# Nanobody variants against a DUF4129 domain-containing protein

The surface covered by this nanobody is a helical face of a DUF4129 domain-containing protein from Micrococcales. Two stretches that lie far apart in sequence come together there, forming an alanine-rich patch with a few leucines and polar residues.

Target sequence, possibly one domain of the protein: MPAPLPEAVADELTRLVRRWQALPLDQALSFSAPVRALAQQYAAARHPGIPLPDLGPAVLPDQLTVVLYDALAAGDVTPAAAHADLVGLRRTLSARPNAGSRPVE

Starting nanobody: EVQLLESGGGEVQPGGSLRLSCAASGFTVSAFAMSWYRQAPGKQREWVSTINILGSTYYAESVKGRFTISRDNAKNTLYLQMSSLRAEDTAVYYCAKSSSSYGLEPDSPELVDYWGQGTLVTVKP

This is the structural model for those sequences.
Amino acid sequence: MPAPLPEAVADELTRLVRRWQALPLDQALSFSAPVRALAQQYAAARHPGIPLPDLGPAVLPDQLTVVLYDALAAGDVTPAAAHADLVGLRRTLSARPNAGSRPVE
Amino acid sequence: EVQLLESGGGEVQPGGSLRLSCAASGFTVSAFAMSWYRQAPGKQREWVSTINILGSTYYAESVKGRFTISRDNAKNTLYLQMSSLRAEDTAVYYCAKSSSSYGLEPDSPELVDYWGQGTLVTVKP
């Protein structure tokens, strides 16, 4: 069984997944790249050079969740860095590209 | 071993331009949020700009429209192109590697895991 996520990370992941699930399909497709980039970064330390499989937007939050659990368990990312990543990703999904010069969060 | 080596600082007249470089080794620049910070004499270090894993760029209000952050992945190097320089831009500029890929938190140096040595920019009065 995977180790429990730290509370702040788990809360932010839940918010991200809920926001993703509420998106129309065309928006989920257009926002897949930011989510894939983070998932690929978490996977890269343990699996260098192995691309994250592209299984479509419906599977992508599960893929992110798995690689995040593994990265935290291995110590490849700290809880603080993971929380910052999930906040940053959620803000990216909420904003137009290049929308902010200084994020508020 | 992670290293960040800044260069390109110097003296410039008001309205002038400079390009700062930060050559990185021991990690891949494009995989992390990378930032520039600056510290003027007698002041606290302040966030200037960040580029994240997607290439999205963010700027402090005081430099927006005048500074451009970029990177060259082939050279593993971060840049800050500074234009329309003003006396208040005088500071030591630091390259910073975040421990996160998206972590764009301008006042959270606790996420920075490596700092460069700094390069001095002086804008003459």

Numbering is sequential along each chain and follows no antibody scheme. All structures and effects on binding come from computation, with nothing measured.

At the start, CDR3 supplies most of the contacts. Binder Tyr102 lies against target Leu38, Asp85, Gly88 and Leu89 and hydrogen-bonds to the backbone of target Pro34, while the backbones of binder Ser101 and Tyr102 bond to target Asp85. Binder Ser100 rests on target Ala81, and binder Leu111 on target Ala80 and Ala84. From CDR2, Ile53 meets target Ala37 and Leu54 meets target Pro34. Each round mutates the running best, initially this design.

Round 1. Y59I/Y102R/L104G is predicted to be severely damaging, and the variant cannot be placed confidently. Binder Tyr59 and Leu104 had no steady contacts, so suspicion falls on exchanging the ring at 102 for a charge in a largely nonpolar site, though that mutation is not isolated.

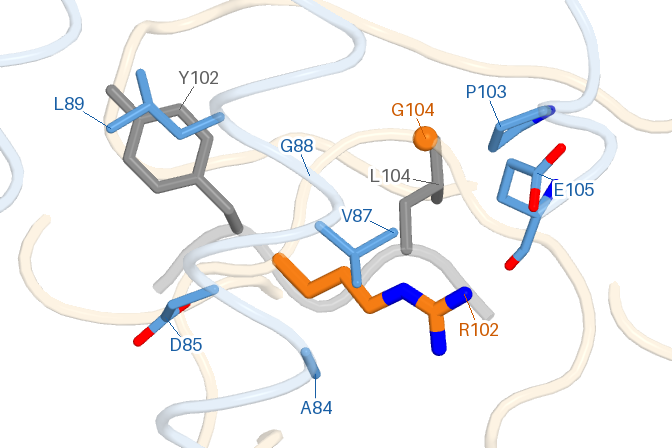
Y102R/L104G overlaid on the earlier pose, with old side chains gray, new ones orange and target residues, including Asp85, Gly88 and Leu89, blue. Dashes in these pictures mark polar contacts in a single prediction; only those that persist from model to model count as bonds in the text.

Round 2. Y58I/G103A leaves predicted affinity about the same and is not carried forward. Binder position 58 still lacks a steady partner, and Ala103 grazes target Ala84 and Asp85 as the glycine did. The pose shifts and adds contacts, including a hydrogen bond from binder Ser100 to target Asp85, without net benefit.

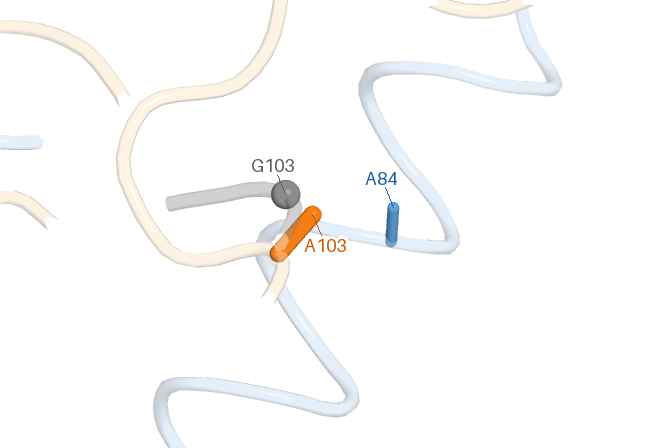
G103A beside target Ala84.

Round 3. L54Y/S99G/Y102F is predicted to be tolerated, leaving the running best unchanged. In a shifted pose, binder Tyr54 reaches target Ala33 as well as Pro34, and binder Gly99 remains peripheral. Binder Phe102 loses the hydroxyl's bond to target Pro34 but packs against it instead, suggesting that the ring matters more than the hydroxyl.

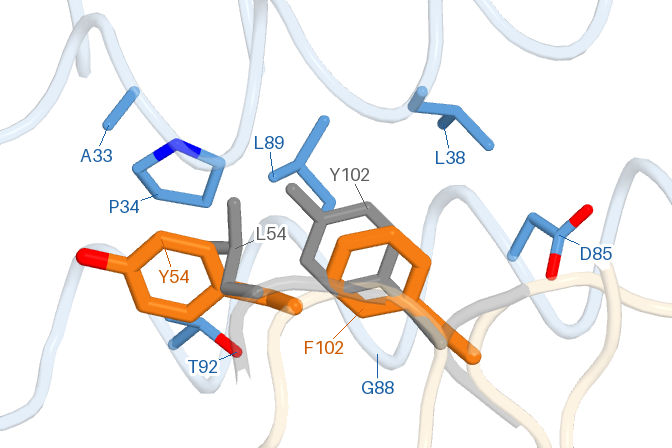
L54Y/Y102F with target Ala33, Pro34, Leu38 and Leu89.

Round 4. With Y58W/L111Y, predicted affinity falls sharply, and no reliable pose emerges. Binder Tyr58 had no steady contact, whereas Leu111 sat on target Ala80 and Ala84. A tyrosine may be too bulky so close to the helix, although the tryptophan could also contribute.

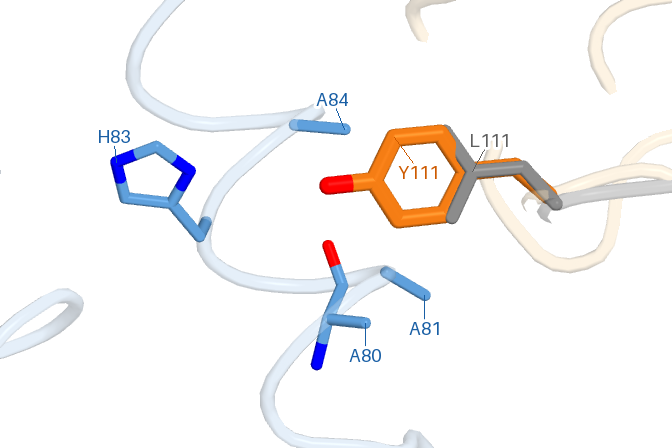
L111Y overlaid on the earlier pose, near target Ala80, Ala81 and Ala84.

Round 5. Y58A/Y59S/S100D ranks far lower and has no confident placement. Neither binder tyrosine touched the target steadily, but Ser100 rested on target Ala81, one helical turn from Asp85. Repulsion between the two carboxylates is a plausible cause.

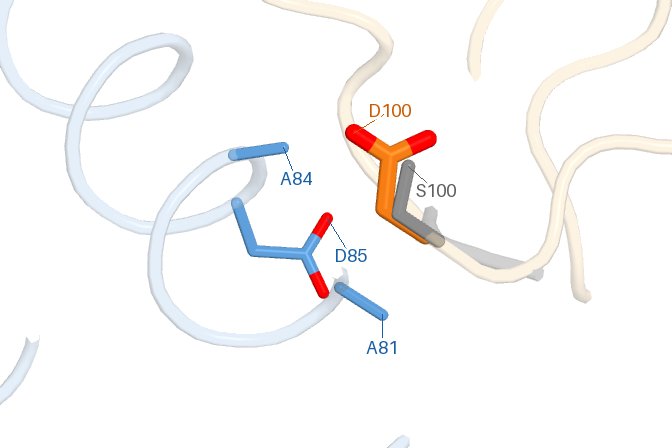
S100D overlaid on the earlier pose, near target Ala81, Ala84 and Asp85.

Round 6. S99I/E105K is computed to be strongly unfavorable, leaving the pose uncertain. Binder Ser99 only brushed target Ala81 and binder Glu105 had no steady partner, so the contacts do not explain the loss. Added bulk or the reversed charge might disturb CDR3.

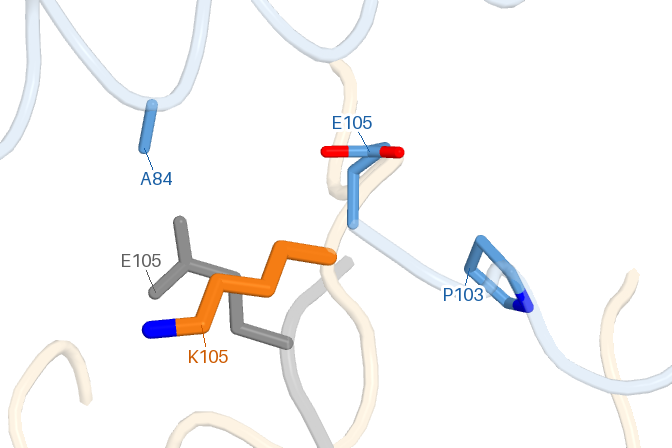
E105K overlaid on the earlier pose, with the target's own Ala84, Pro103 and Glu105.

Round 7. For Y58P/P106L, predicted affinity is lower, with no dependable pose. Neither original binder residue made a steady contact. Adding a proline to CDR2 and removing one from CDR3 both change backbone freedom, so the effect may be indirect.

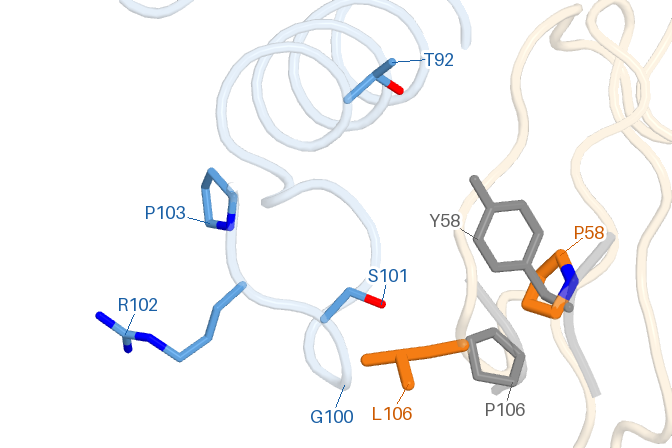
Y58P/P106L with target Thr92 and Gly100 through Pro103.

Round 8. S101A/L111Y ranks far lower, and its placement is unresolved. Binder Ser101 bonded to target Asp85 through its backbone, which alanine could in principle still do. L111Y is shared with round 4, making tyrosine against target Ala80 and Ala84 the likelier culprit, though it is never tested alone.

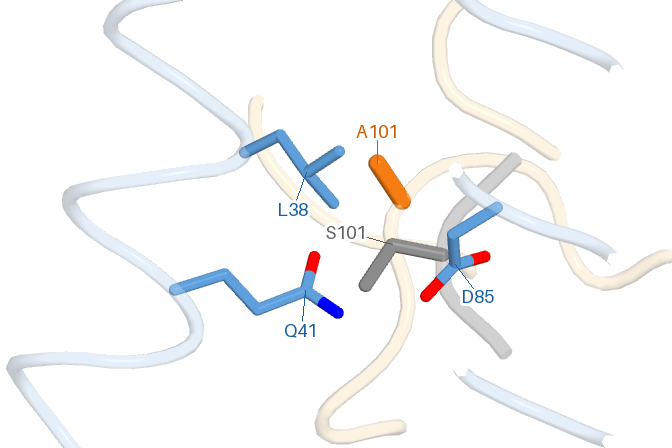
S101A with target Leu38, Gln41 and Asp85.

Round 9. With L54V/L104V, predicted affinity rises, and this variant becomes the running best. Binder Val54 keeps the contact with target Pro34, while binder Val104 settles on target Ala84, where the leucine had no steady contact. Shorter side chains may fit this face more closely, but either mutation could be responsible.

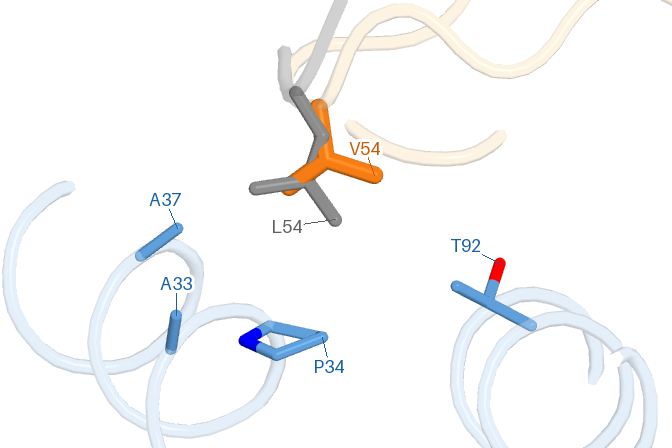
L54V with target Ala33, Pro34, Ala37 and Thr92.

Round 10. E105Q/L111M is computed to be unfavorable. Binder Gln105 skims target Arg91 as the glutamate did, but lacks the complementary charge. At binder position 111, methionine packs against target Ala81 where leucine met Ala80. Weaker electrostatic attraction or displaced packing could account for the drop.

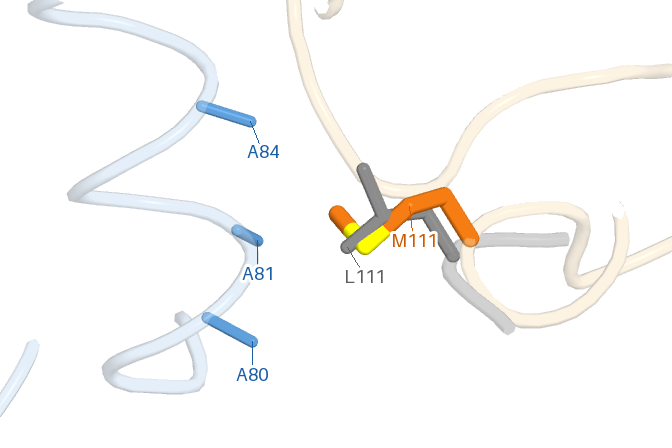
L111M with target Ala80, Ala81 and Ala84.

Round 11. Y58F/Y102F is predicted to be advantageous, and both mutations are carried forward. Binder Phe58 leans on target Arg91, a contact the tyrosine lacked, and binder Asn52 gains a hydrogen bond to target Thr92. Binder Phe102 stays in its site, trading the hydrogen bond to target Pro34 for packing. The two mutations' contributions cannot be separated.

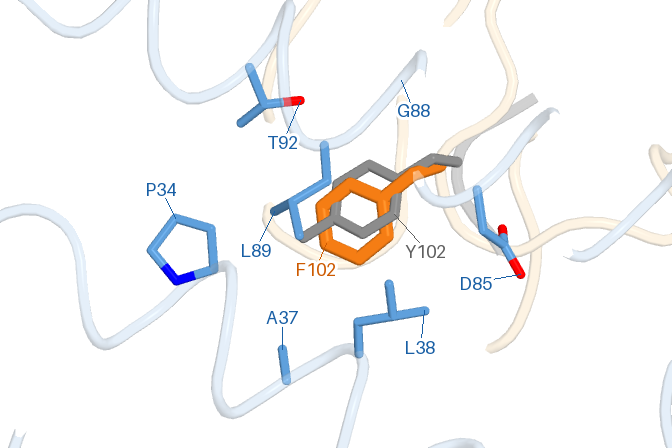
Y102F among target Pro34, Leu38, Gly88, Leu89 and Thr92.

Round 12. F102Y/V104A ranks lower than the running best. Binder Tyr102 regains its bond to the backbone of target Pro34. Where binder Val104 only grazed target Arg91, alanine packs against target Ala84 and Val87 and uses its backbone to bond to Arg91 and the Ala84 backbone. Binder Glu105 also gains a salt bridge to that arginine, while binder Leu111 loses its packing on target Ala81. These mostly added contacts do not readily explain the decline.

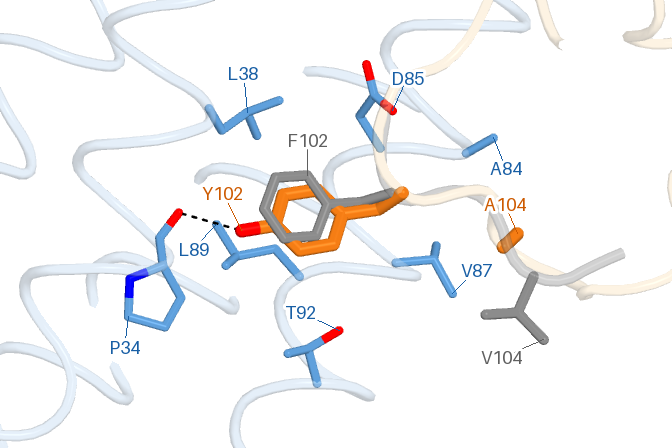
F102Y/V104A with target Pro34, Ala84, Asp85 and Val87.

Round 13. A31L/I53T/S56T is predicted to be highly damaging, with no trustworthy pose. Previously, the backbone of binder Ala31 in CDR1 bonded to target Gln41, binder Ile53 covered target Ala37, and binder Ser56 brushed target Thr92. Crowding at 31 or reduced hydrophobic packing at 53 might be to blame.

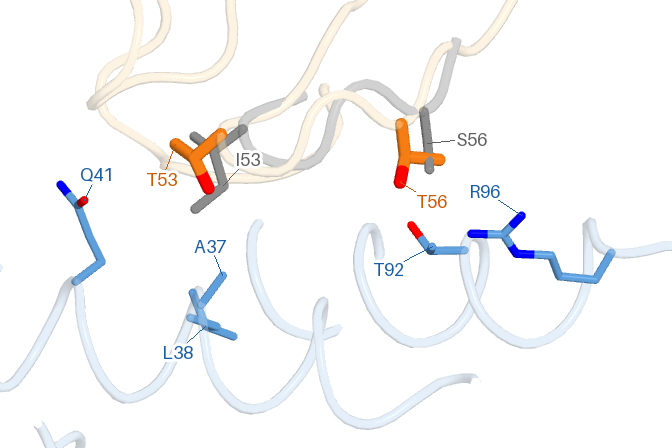
I53T/S56T with target Ala37, Gln41 and Thr92.

Round 14. For F102Y/G103P/V104A, predicted affinity is higher, giving a new running best. Binder Tyr102 keeps the ring's site and now hydrogen-bonds to target Thr92. Binder Ala104 bonds backbone to backbone with target Ala84 and packs against target Val87 and Arg91. Binder Ser100 gains a hydrogen bond to target Asp85 and binder Glu105 a salt bridge to target Arg91, while the contacts of binder Ala31, Asn52 and Phe58 are lost. Only G103P separates this variant from round 12, so the proline makes the difference in this background. It merely skims target Ala84, Asp85 and Gly88, and probably acts by holding the loop in a suitable shape.

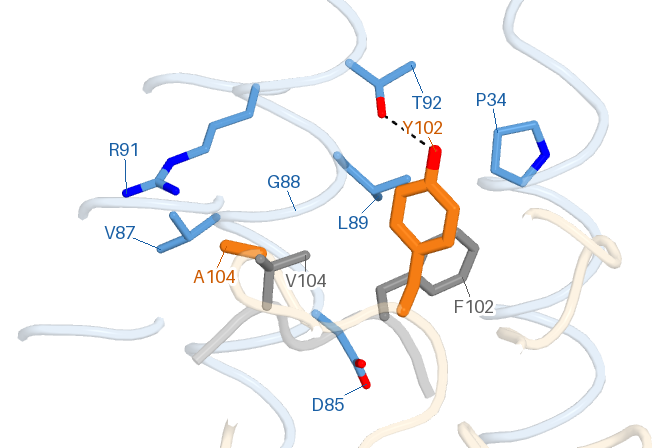
F102Y/V104A with target Pro34, Val87, Arg91 and Thr92.

Round 15. After F32T/S100D, predicted affinity falls steeply and the pose becomes uncertain. Binder Phe32 had packed against target Gln41, and binder Ser100 had bonded to target Asp85. A charged aspartate cannot donate that hydrogen bond and would face a like charge, consistent with round 5, though losing the CDR1 ring may also matter.

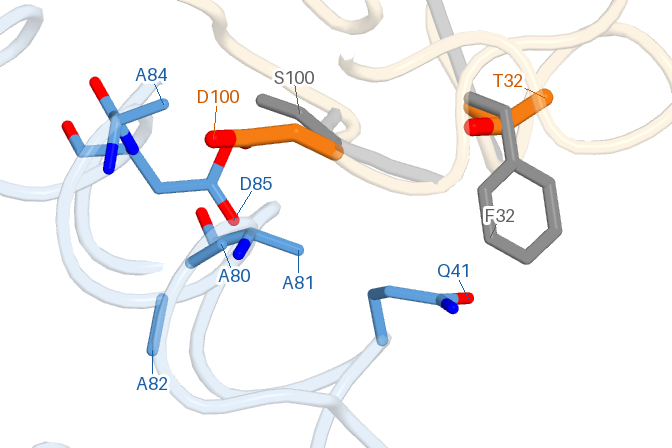
F32T/S100D overlaid on the earlier pose, near target Gln41, Ala81 and Asp85.

Round 16. S101D/A104H is computed to be very unfavorable and yields no reliable placement. The aspartate puts a negative charge where the binder backbone bonded to target Asp85. Histidine may also be too large for the space alanine occupied against target Val87 and Arg91.

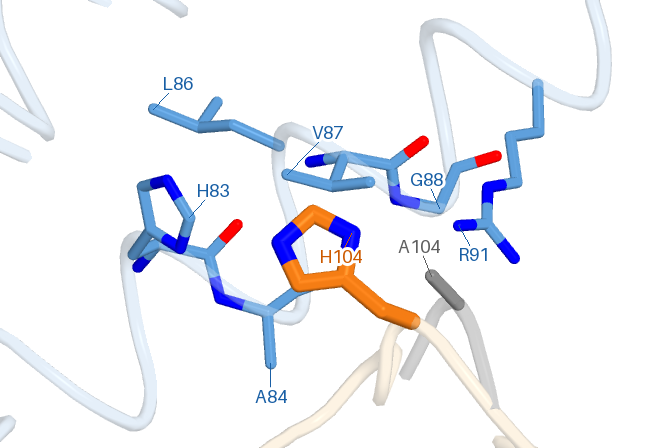
A104H overlaid on the earlier pose, near target Ala84, Val87 and Arg91.

Round 17. F32Y/Y102F ranks lower. Binder Tyr32 hydrogen-bonds to target Gln41 in place of packing against it, and binder Phe102 loses the bond to target Thr92 along with packing on target Leu38 and Thr92. Since phenylalanine was acceptable at 102 in rounds 3 and 11, either the hydroxyl's value depends on the surrounding loop or F32Y carries the cost.

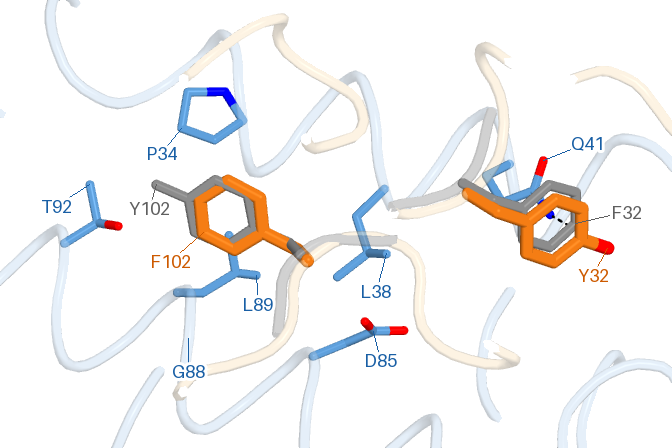
F32Y/Y102F with target Pro34, Leu38, Gln41 and Thr92.

Round 18. With S101V/Y102L, predicted affinity is much lower, and no convincing pose remains. Leucine lacks the flat ring that spanned target Pro34, Leu38, Gly88, Leu89 and Thr92. A branched valine at binder position 101 might also disturb the backbone bonds to target Asp85.

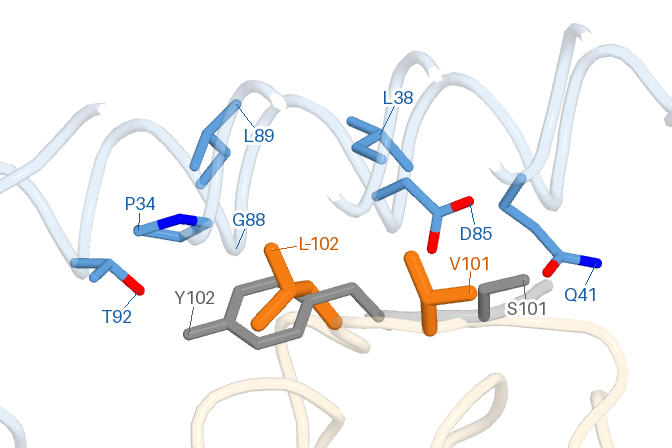
S101V/Y102L with target Pro34, Leu38, Asp85 and Leu89.

Round 19. A104R/L111I is predicted to be severely damaging, and the variant cannot be positioned reliably. Arginine brings bulk and positive charge to where binder Ala104 lay against target Val87 and Arg91, a likely mismatch on both grounds. Isoleucine may also fit target Ala80 less well than leucine did.

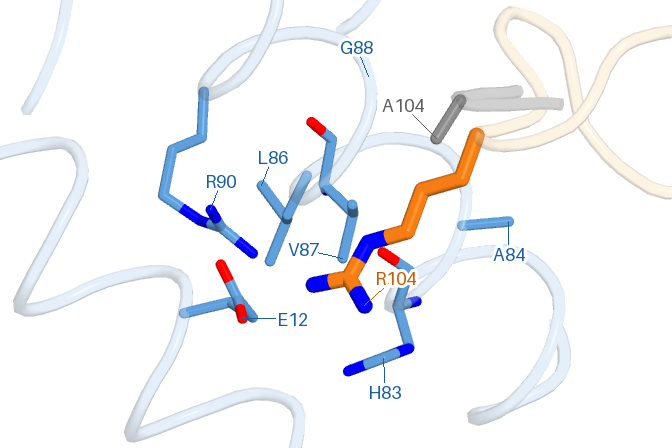
A104R overlaid on the earlier pose, near target Ala84, Val87 and Arg90.

The best design overall is the round 14 variant, which ranks far higher than the start and has a confidently predicted interface. Its net mutations are L54V/Y58F/G103P/L104A.

Final sequence: EVQLLESGGGEVQPGGSLRLSCAASGFTVSAFAMSWYRQAPGKQREWVSTINIVGSTFYAESVKGRFTISRDNAKNTLYLQMSSLRAEDTAVYYCAKSSSSYPAEPDSPELVDYWGQGTLVTVKP

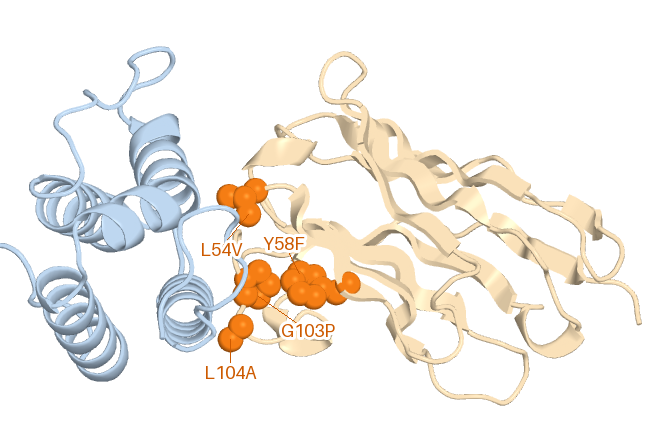
The final complex, with the target pale blue, the binder pale orange and side chains that differ from the start as orange spheres.

Against this target, the predictions favor an aromatic ring at binder position 102, lying over target Gly88 among Pro34, Leu38, Leu89 and Thr92. Tyrosine and phenylalanine both fit, and the highest-ranked loop follows tyrosine with proline at 103 and a small alanine at 104, whose backbone reaches the target helix. Binder Ser100 and Ser101 offer uncharged hydrogen-bond partners to target Asp85, and binder Glu105 complements target Arg91. Nonpolar side chains complete the footprint, with binder Phe32, Ile53, Val54 and Leu111 on target Gln41, Ala37, Pro34 and Ala80, respectively.

The predictions disfavor variants with aspartate at binder position 100 or 101, a nonaromatic residue at 102, histidine or arginine at 104, loss of the negative charge at 105, or replacement of Leu111. Each of these mutations came with others, so the individual cautions remain inferences.